# Mutating an antibody Fv against a bacterial thioredoxin-like protein

The target was a bacterial protein with a thioredoxin-like fold, possibly one domain of a larger chain. The binding site spanned two helices, a neighbouring loop and strand, and both ends of the sequence.

Target sequence: MKIKVLGTGCAKCDQLERDVINCLAEMDVAADVEKVKDINKIMDYKVMLTPALVINDKVKVSGKAPKKTEIEKLIKEELS

Starting Fv: VH: QVQLQQSGAELARPGASVKLSCKASGYTSTRLNVQWLKQRPGQGLEWIGAILTSIDETKFTQKFKDKATLTADKSSTTAYMQLSSLASEDSAVYYCARRVPGYGSGEYWGQGTTLTVSS VL: QAVVTQESALTTSPGETVTLTCRSSTGAITSSIWANWVQEKPDHLFTGLIGGTSNRFPGVPARFSGSLIGDKAALIITGAQTEDEAIYFCALKEGILSVFGGGTKLTVL

Predicted complex (target, then binder):
Amino acid sequence: MKIKVLGTGCAKCDQLERDVINCLAEMDVAADVEKVKDINKIMDYKVMLTPALVINDKVKVSGKAPKKTEIEKLIKEELS
Amino acid sequence: QVQLQQSGAELARPGASVKLSCKASGYTSTRLNVQWLKQRPGQGLEWIGAILTSIDETKFTQKFKDKATLTADKSSTTAYMQLSSLASEDSAVYYCARRVPGYGSGEYWGQGTTLTVSS
Amino acid sequence: QAVVTQESALTTSPGETVTLTCRSSTGAITSSIWANWVQEKPDHLFTGLIGGTSNRFPGVPARFSGSLIGDKAALIITGAQTEDEAIYFCALKEGILSVFGGGTKLTVL
Repeated sequence: MKIKVLGTGCAKCDQLERDVINCLAEMDVAADVEKVKDINKIMDYKVMLTPALVINDKVKVSGKAPKKTEIEKLIKEELS
Repeated sequence: QVQLQQSGAELARPGASVKLSCKASGYTSTRLNVQWLKQRPGQGLEWIGAILTSIDETKFTQKFKDKATLTADKSSTTAYMQLSSLASEDSAVYYCARRVPGYGSGEYWGQGTTLTVSS
Repeated sequence: QAVVTQESALTTSPGETVTLTCRSSTGAITSSIWANWVQEKPDHLFTGLIGGTSNRFPGVPARFSGSLIGDKAALIITGAQTEDEAIYFCALKEGILSVFGGGTKLTVL
């Protein structure tokens, strides 16, 4: 599982990255977490708004920092 | 202080079933995420599977998918593993282990339960 | 299913640095795979040391560290002590699934 947090350094983007890492630790689920700040790389995902959450190359959320319970649900969707 | 107390040694006949328990204490979280492992004499550890009550998921190594059933009782903070259709190769020591998040985090192991399957 | 391979035995001396390795039959260990390290001492005493490849659990001595080195995961004991004589298991975790290695018997003379 590869998780990417897209954002150019905003506070919401940093919080989303921390929340994802904490969710993985609490769930006991191993995954790669990368924060993507390079605008050219962000544009390759064709997202309209940041922060964005990408799991296994699928854009899960764009334009908001989801709550921890939503993050857990999105991670669970990609475990099957 | 986190402790995992496993049920006592089991003796079973081939074809029977057994249910092993793993009680967590010393930590008050309602999250009960438990993994189970098998160790035969002179062998390394085999990961059987895990029950993650935090997200309602259960996963097994393919070898154990039809052998083991994992359940949990959050109110008693006890996890269970049932082994079915017992055979001689199921004779082993079985461990439970739990990851505890947050302050005081770590990985805690039970003392093991010895299962002997004999005719 | 992956096979996880560790050295069967290593010998070191007090004060020396020793590196235990862990490799997967499926190829290089990528960042999506977490290596966990567990110590087994006599009387079946298991202690978790490292989770998430490099994260030392609270209470674990600072001489233990974990990392990826080349294609493998590594447990590094910097300044080994006599009480470090034990069996060390590597577990490679991907998602929820985990695979254990055969363990490395570390002898400290």

HC and LC mark the antibody's heavy and light chains, each numbered sequentially; residues without either label belong to the target. All structures and binding effects were predicted by computer, with no experimental measurements. Each mutant was built on and compared with the working design, the best one up to that point.

## 1. HC Leu52Asp

HC Leu52, in CDR-H2, only grazed Met27, Asp28 and Val29. Aspartate here was predicted to be severely damaging. No reliable pose emerged, but a carboxylate beside Asp28 and two hydrophobic residues would probably face both repulsion and a desolvation cost.

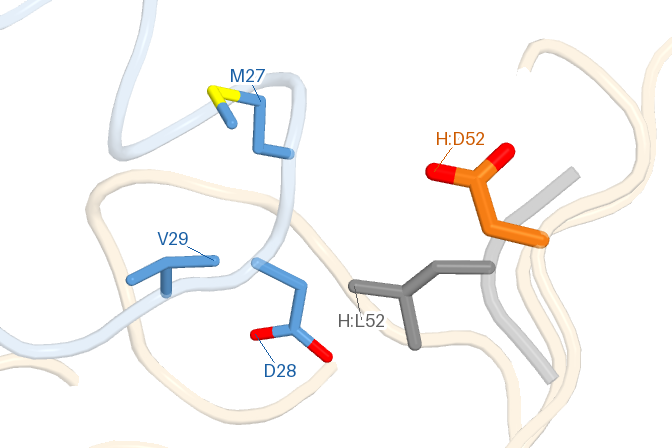
HC Leu52Asp overlaid on the earlier pose near Met27, Asp28 and Val29, with the old side chain gray, the new one orange and target residues blue. Each close-up shows one of several predicted models, with close polar atoms joined by dashes; the description keeps to bonds found in a majority of the models.

## 2. LC Trp34Met

In CDR-L1, LC Trp34 lay against Leu24, Val29 and Ala30 and hydrogen-bonded to the Ala31 backbone. The methionine mutant came out behind in the prediction, and its placement was uncertain. Methionine is hydrophobic too, but lacks the indole's broad face and NH donor, which may explain the loss.

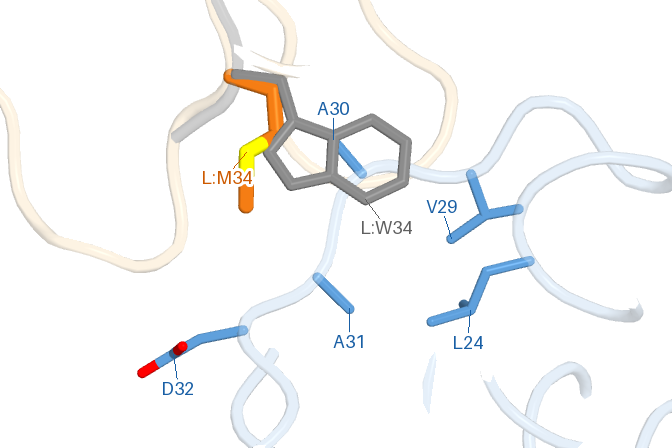
LC Trp34Met with Leu24, Val29, Ala30 and Ala31.

## 3. HC Arg99Phe

HC Arg99, in CDR-H3, rested against Asp28. With phenylalanine, predicted affinity decreased sharply. The complex could not be modelled confidently; presumably a nonpolar ring was a poor substitute for a positive charge beside an acid.

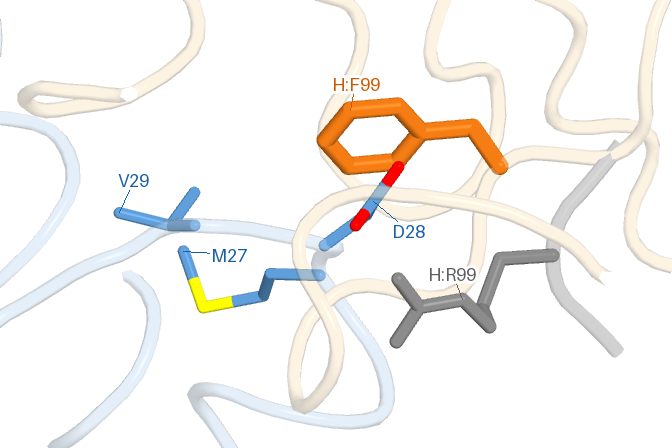
HC Arg99Phe overlaid on the earlier pose near Met27, Asp28 and Val29.

## 4. LC Ser32Asn

LC Ser32, in CDR-L1, hydrogen-bonded to the Met1 backbone. Asparagine was predicted to be tolerated, without a gain, so serine stayed. The amide merely brushed Met1 and Ala30 through Asp32, suggesting that the lost bond contributed little.

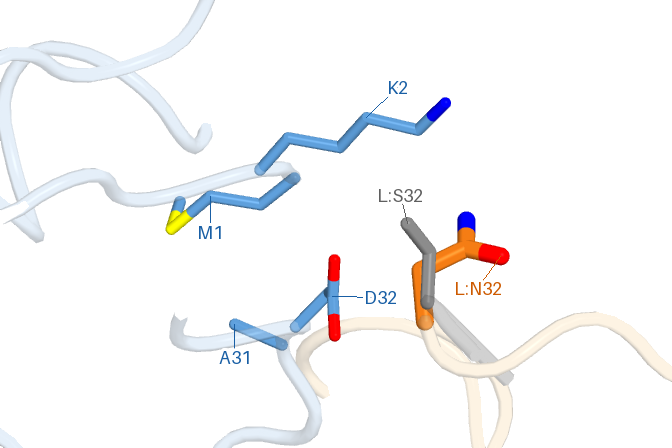
LC Ser32Asn with Met1, Lys2, Ala31 and Asp32.

## 5. LC Ser32Gln

The same serine, bonded to Met1, was next replaced with glutamine. Predicted binding was essentially unchanged, and serine again remained. Glutamine kept the backbone bond and reached Lys2, but extra contact here apparently counted for little.

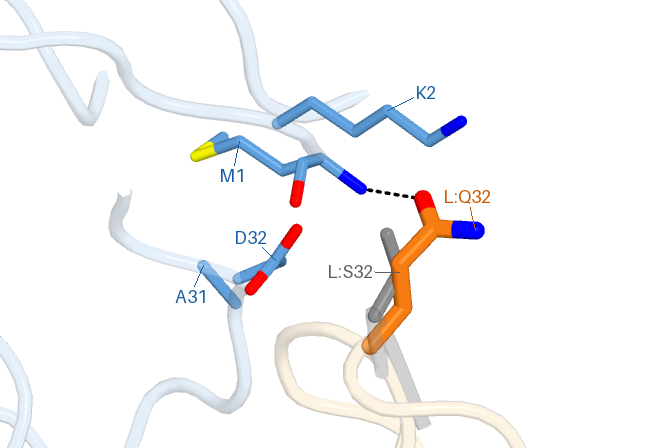
LC Ser32Gln with Met1, Lys2, Ala31 and Asp32.

## 6. HC Ile55Glu and HC Glu57Leu

In CDR-H2, HC Ile55 contacted Met27 and made a backbone hydrogen bond with Lys76, while HC Glu57 leaned on Lys76. The double mutant ranked lower and had no dependable pose. Putting charge against Met27 may have been costly, but the two mutations could not be judged separately.

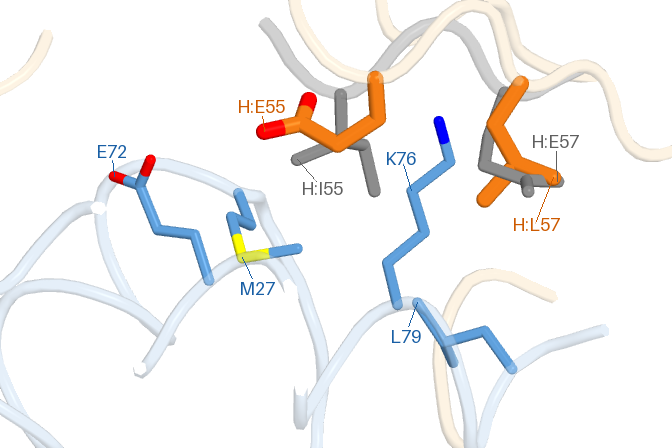
HC Ile55Glu and HC Glu57Leu with Met27, Glu72, Lys76 and Leu79.

## 7. LC Gly95Gln and LC Ile96Val

In CDR-L3, LC Gly95 shared a backbone-to-backbone hydrogen bond with Ala30, and LC Ile96 touched Leu79. The pair was predicted to be advantageous and entered the working design.

LC Gln95 kept the Ala30 bond, packed against Met1 and Leu79, and hydrogen-bonded to both the backbone and side chain of Ser80. LC Val96 still touched Leu79. Elsewhere, HC Glu57 gained a salt bridge with Lys76, while HC Ile55 lost its bond to that lysine. Engaging both target termini plausibly helped, although neither mutation was tested alone.

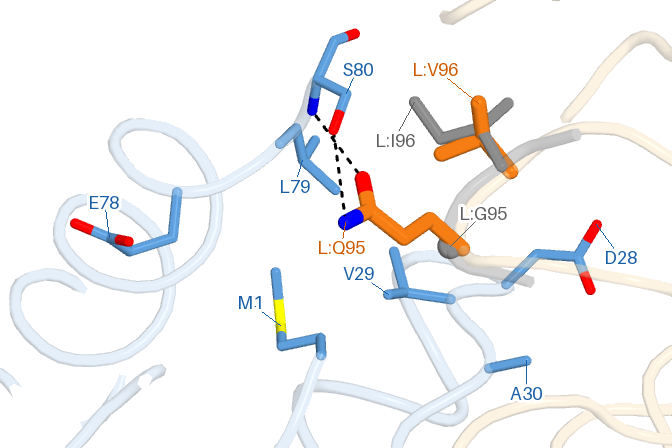
LC Gly95Gln and LC Ile96Val with Met1, Ala30, Leu79 and Ser80.

## 8. HC Leu52Asn

HC Leu52 now sat against Asp28. The asparagine mutant ranked far lower. It touched and hydrogen-bonded to Asp28, but the antibody adopted a different pose. Together with the aspartate result, this suggested that the position needed hydrophobic bulk more than a polar partner.

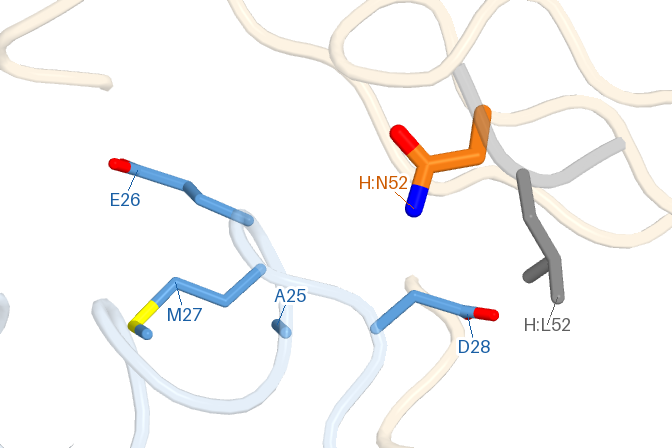
HC Leu52Asn near Met27 and Asp28, with the previous binder overlaid on the new pose.

## 9. HC Arg31His

HC Arg31, in CDR-H1, had paired with Glu72 at the start and now formed a salt bridge with Glu26. Histidine left predicted affinity about level and was not adopted. It made no lasting target contact, so the bridge was probably dispensable.

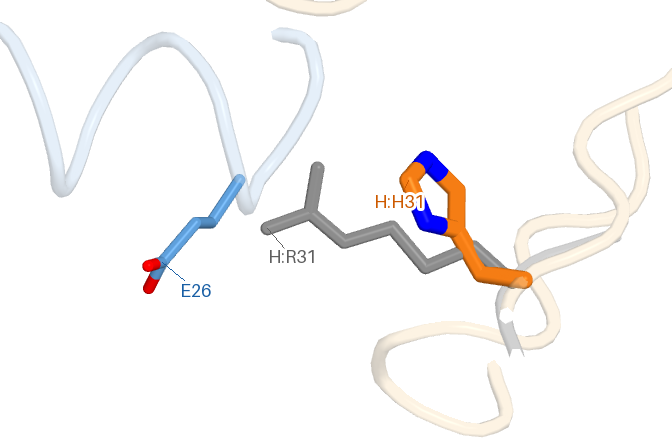
HC Arg31His with Glu26.

## 10. LC Val96His

LC Val96 was in contact with Leu79. Predicted binding was greatly reduced with histidine. No trustworthy pose was found, though a larger, polar ring may have fitted poorly where isoleucine and valine had both met the leucine.

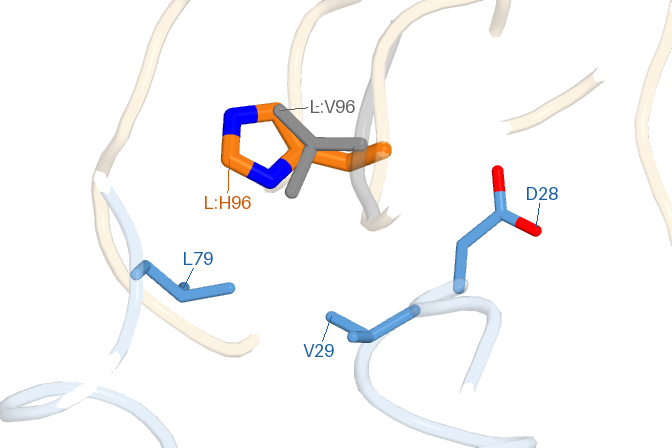
LC Val96His with Asp28, Val29 and Leu79.

## 11. HC Gly102Leu and LC Gln95Val

HC Gly102, in CDR-H3, skimmed Ala25, while LC Gln95 engaged Met1, Ala30, Leu79 and Ser80. This combination came out behind in the prediction. Leucine still hardly reached Ala25, and valine retained only the backbone bond to Ala30. Losing the terminal contacts was a likely cause, but replacing a flexible glycine could also have hurt.

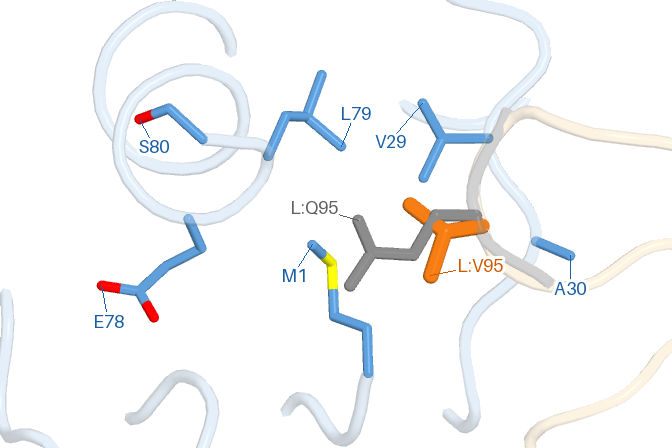
LC Gln95Val with Met1, Ala30, Leu79 and Ser80.

## 12. HC Leu32Asn

HC Leu32, in CDR-H1, had no persistent contact with the target. With asparagine, predicted affinity increased, and this mutant became the working design.

The new residue made no steady contact either, but the pose shifted. HC Arg31 paired with Glu72 again and HC Ile55 regained its Lys76 bond, while HC Glu57 traded its salt bridge with Lys76 for packing. The benefit seemed indirect, perhaps through loop shape; the contacts did not settle it.

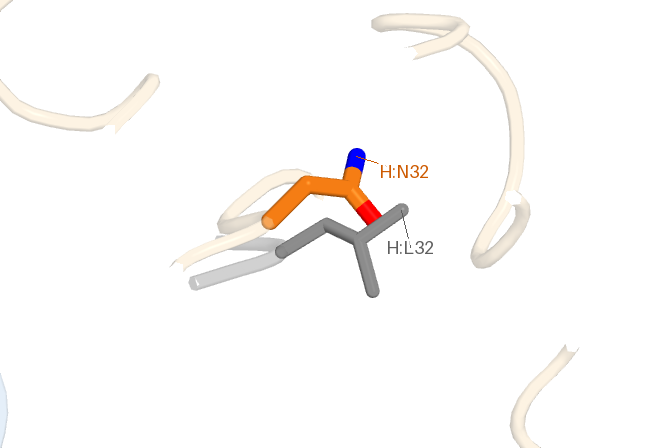
HC Leu32Asn, with the previous binder overlaid on the new pose and no target residue close enough to draw.

## 13. HC Arg99Ser

By now HC Arg99 lay against Asp28, formed a salt bridge with it and hydrogen-bonded to the Ala25 backbone. Serine was predicted to be damaging. It had no stable hold on the target and, like phenylalanine, lacked the positive charge that Asp28 appeared to favor.

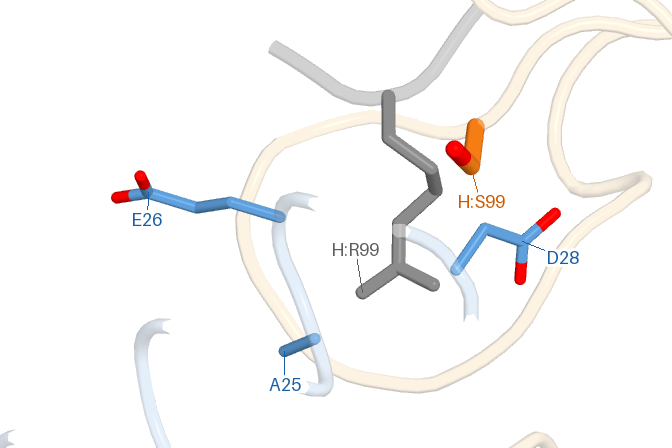
HC Arg99Ser with Ala25, Glu26 and Asp28.

## 14. HC Glu57Phe

HC Glu57 contacted Lys76 and Leu79. The phenylalanine mutant came out ahead in the prediction and was carried forward.

The ring packed against Leu79 and left Lys76. HC Leu52 settled onto Met27, and HC Asn33 gained a hydrogen bond to the Met27 backbone, although LC Lys93 lost contact with Ala30. An aromatic ring likely suited Leu79 better than a carboxylate did. Leucine here had ranked lower, but only alongside HC Ile55Glu.

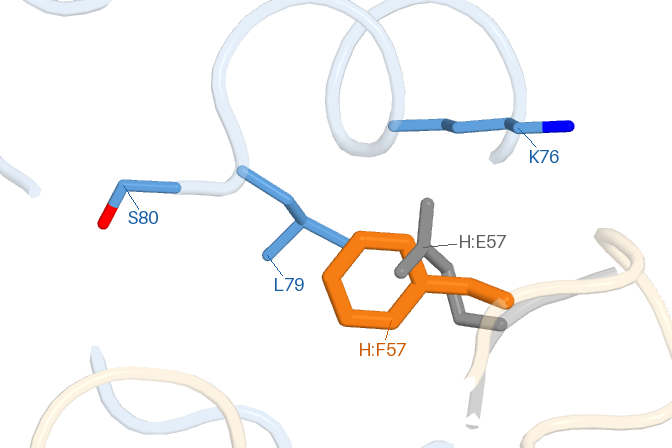
HC Glu57Phe with Lys76, Leu79 and Ser80.

## 15. HC Leu52Ile

HC Leu52 now rested on Met27. Its isomer was predicted to be tolerated but no better, so leucine stayed. Isoleucine kept that contact, although LC Trp34 and LC Asn36 lost theirs with Asp28. Unlike aspartate and asparagine, it preserved the hydrophobic character that seemed to matter here.

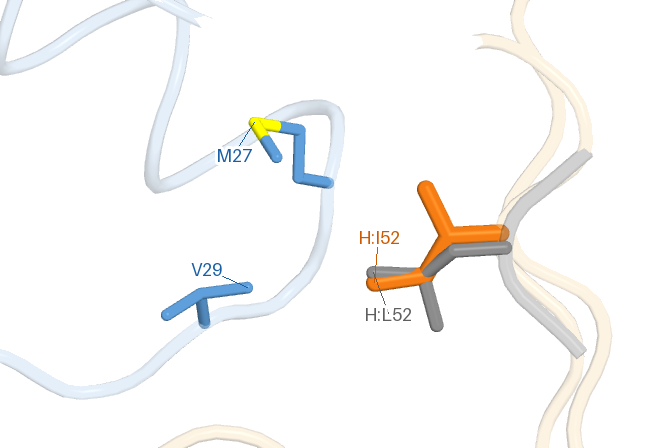
HC Leu52Ile with Met27 and Val29.

## 16. HC Ile55Leu

HC Ile55 touched Met27, Glu72 and Lys76 and had its backbone bond with Lys76. Predicted binding was about the same with leucine, which was not kept. It exchanged Met27 for Lys73 and preserved the rest, suggesting that either aliphatic shape could lie along this helix.

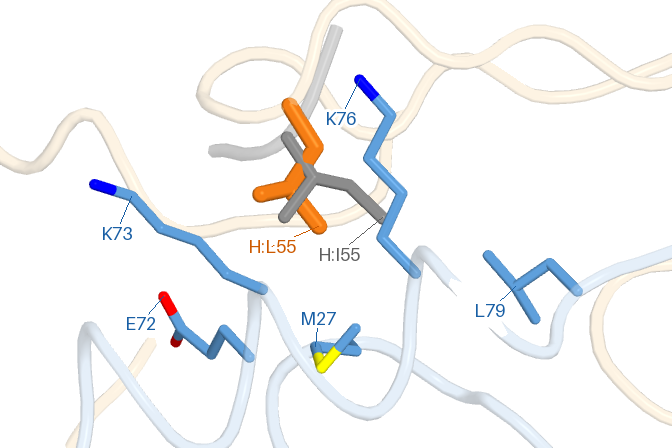
HC Ile55Leu with Met27, Glu72, Lys73 and Lys76.

## The final design and what the target favored

The best design was mutant 14, carrying HC Leu32Asn, HC Glu57Phe, LC Gly95Gln and LC Ile96Val. It ranked far above the start, with a confidently predicted interface.

Final Fv: VH: QVQLQQSGAELARPGASVKLSCKASGYTSTRNNVQWLKQRPGQGLEWIGAILTSIDFTKFTQKFKDKATLTADKSSTTAYMQLSSLASEDSAVYYCARRVPGYGSGEYWGQGTTLTVSS VL: QAVVTQESALTTSPGETVTLTCRSSTGAITSSIWANWVQEKPDHLFTGLIGGTSNRFPGVPARFSGSLIGDKAALIITGAQTEDEAIYFCALKEQVLSVFGGGTKLTVL

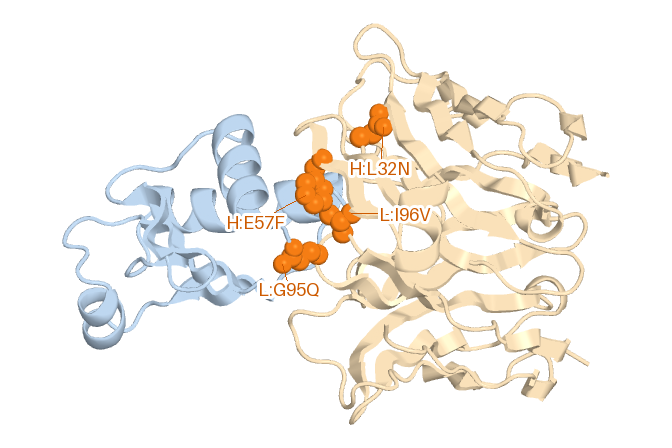
The final complex, with the target pale blue, the binder pale orange and side chains that differ from the start as orange spheres.

The predictions favored positive charge and hydrogen-bond donors around Asp28, supplied by HC Arg99, LC Lys93 and LC Asn36, though only the arginine was tested. Nearby they favored nonpolar surfaces: LC Trp34 across Leu24, Val29 and Ala30, leucine or isoleucine at HC 52 against Met27, and either of those at HC 55 along the Lys76 helix.

Leu79 was best served by HC Phe57 and a compact aliphatic residue at LC 96, beside LC Gln95 reaching Met1 and Ser80. HC Asn32 was preferred to leucine despite making no steady contact, whereas HC 31 and LC 32 were indifferent to the substitutions tried. The predictions argued against small polar or acidic residues at HC 52, histidine at LC 96, and giving up either HC Arg99 or LC Trp34.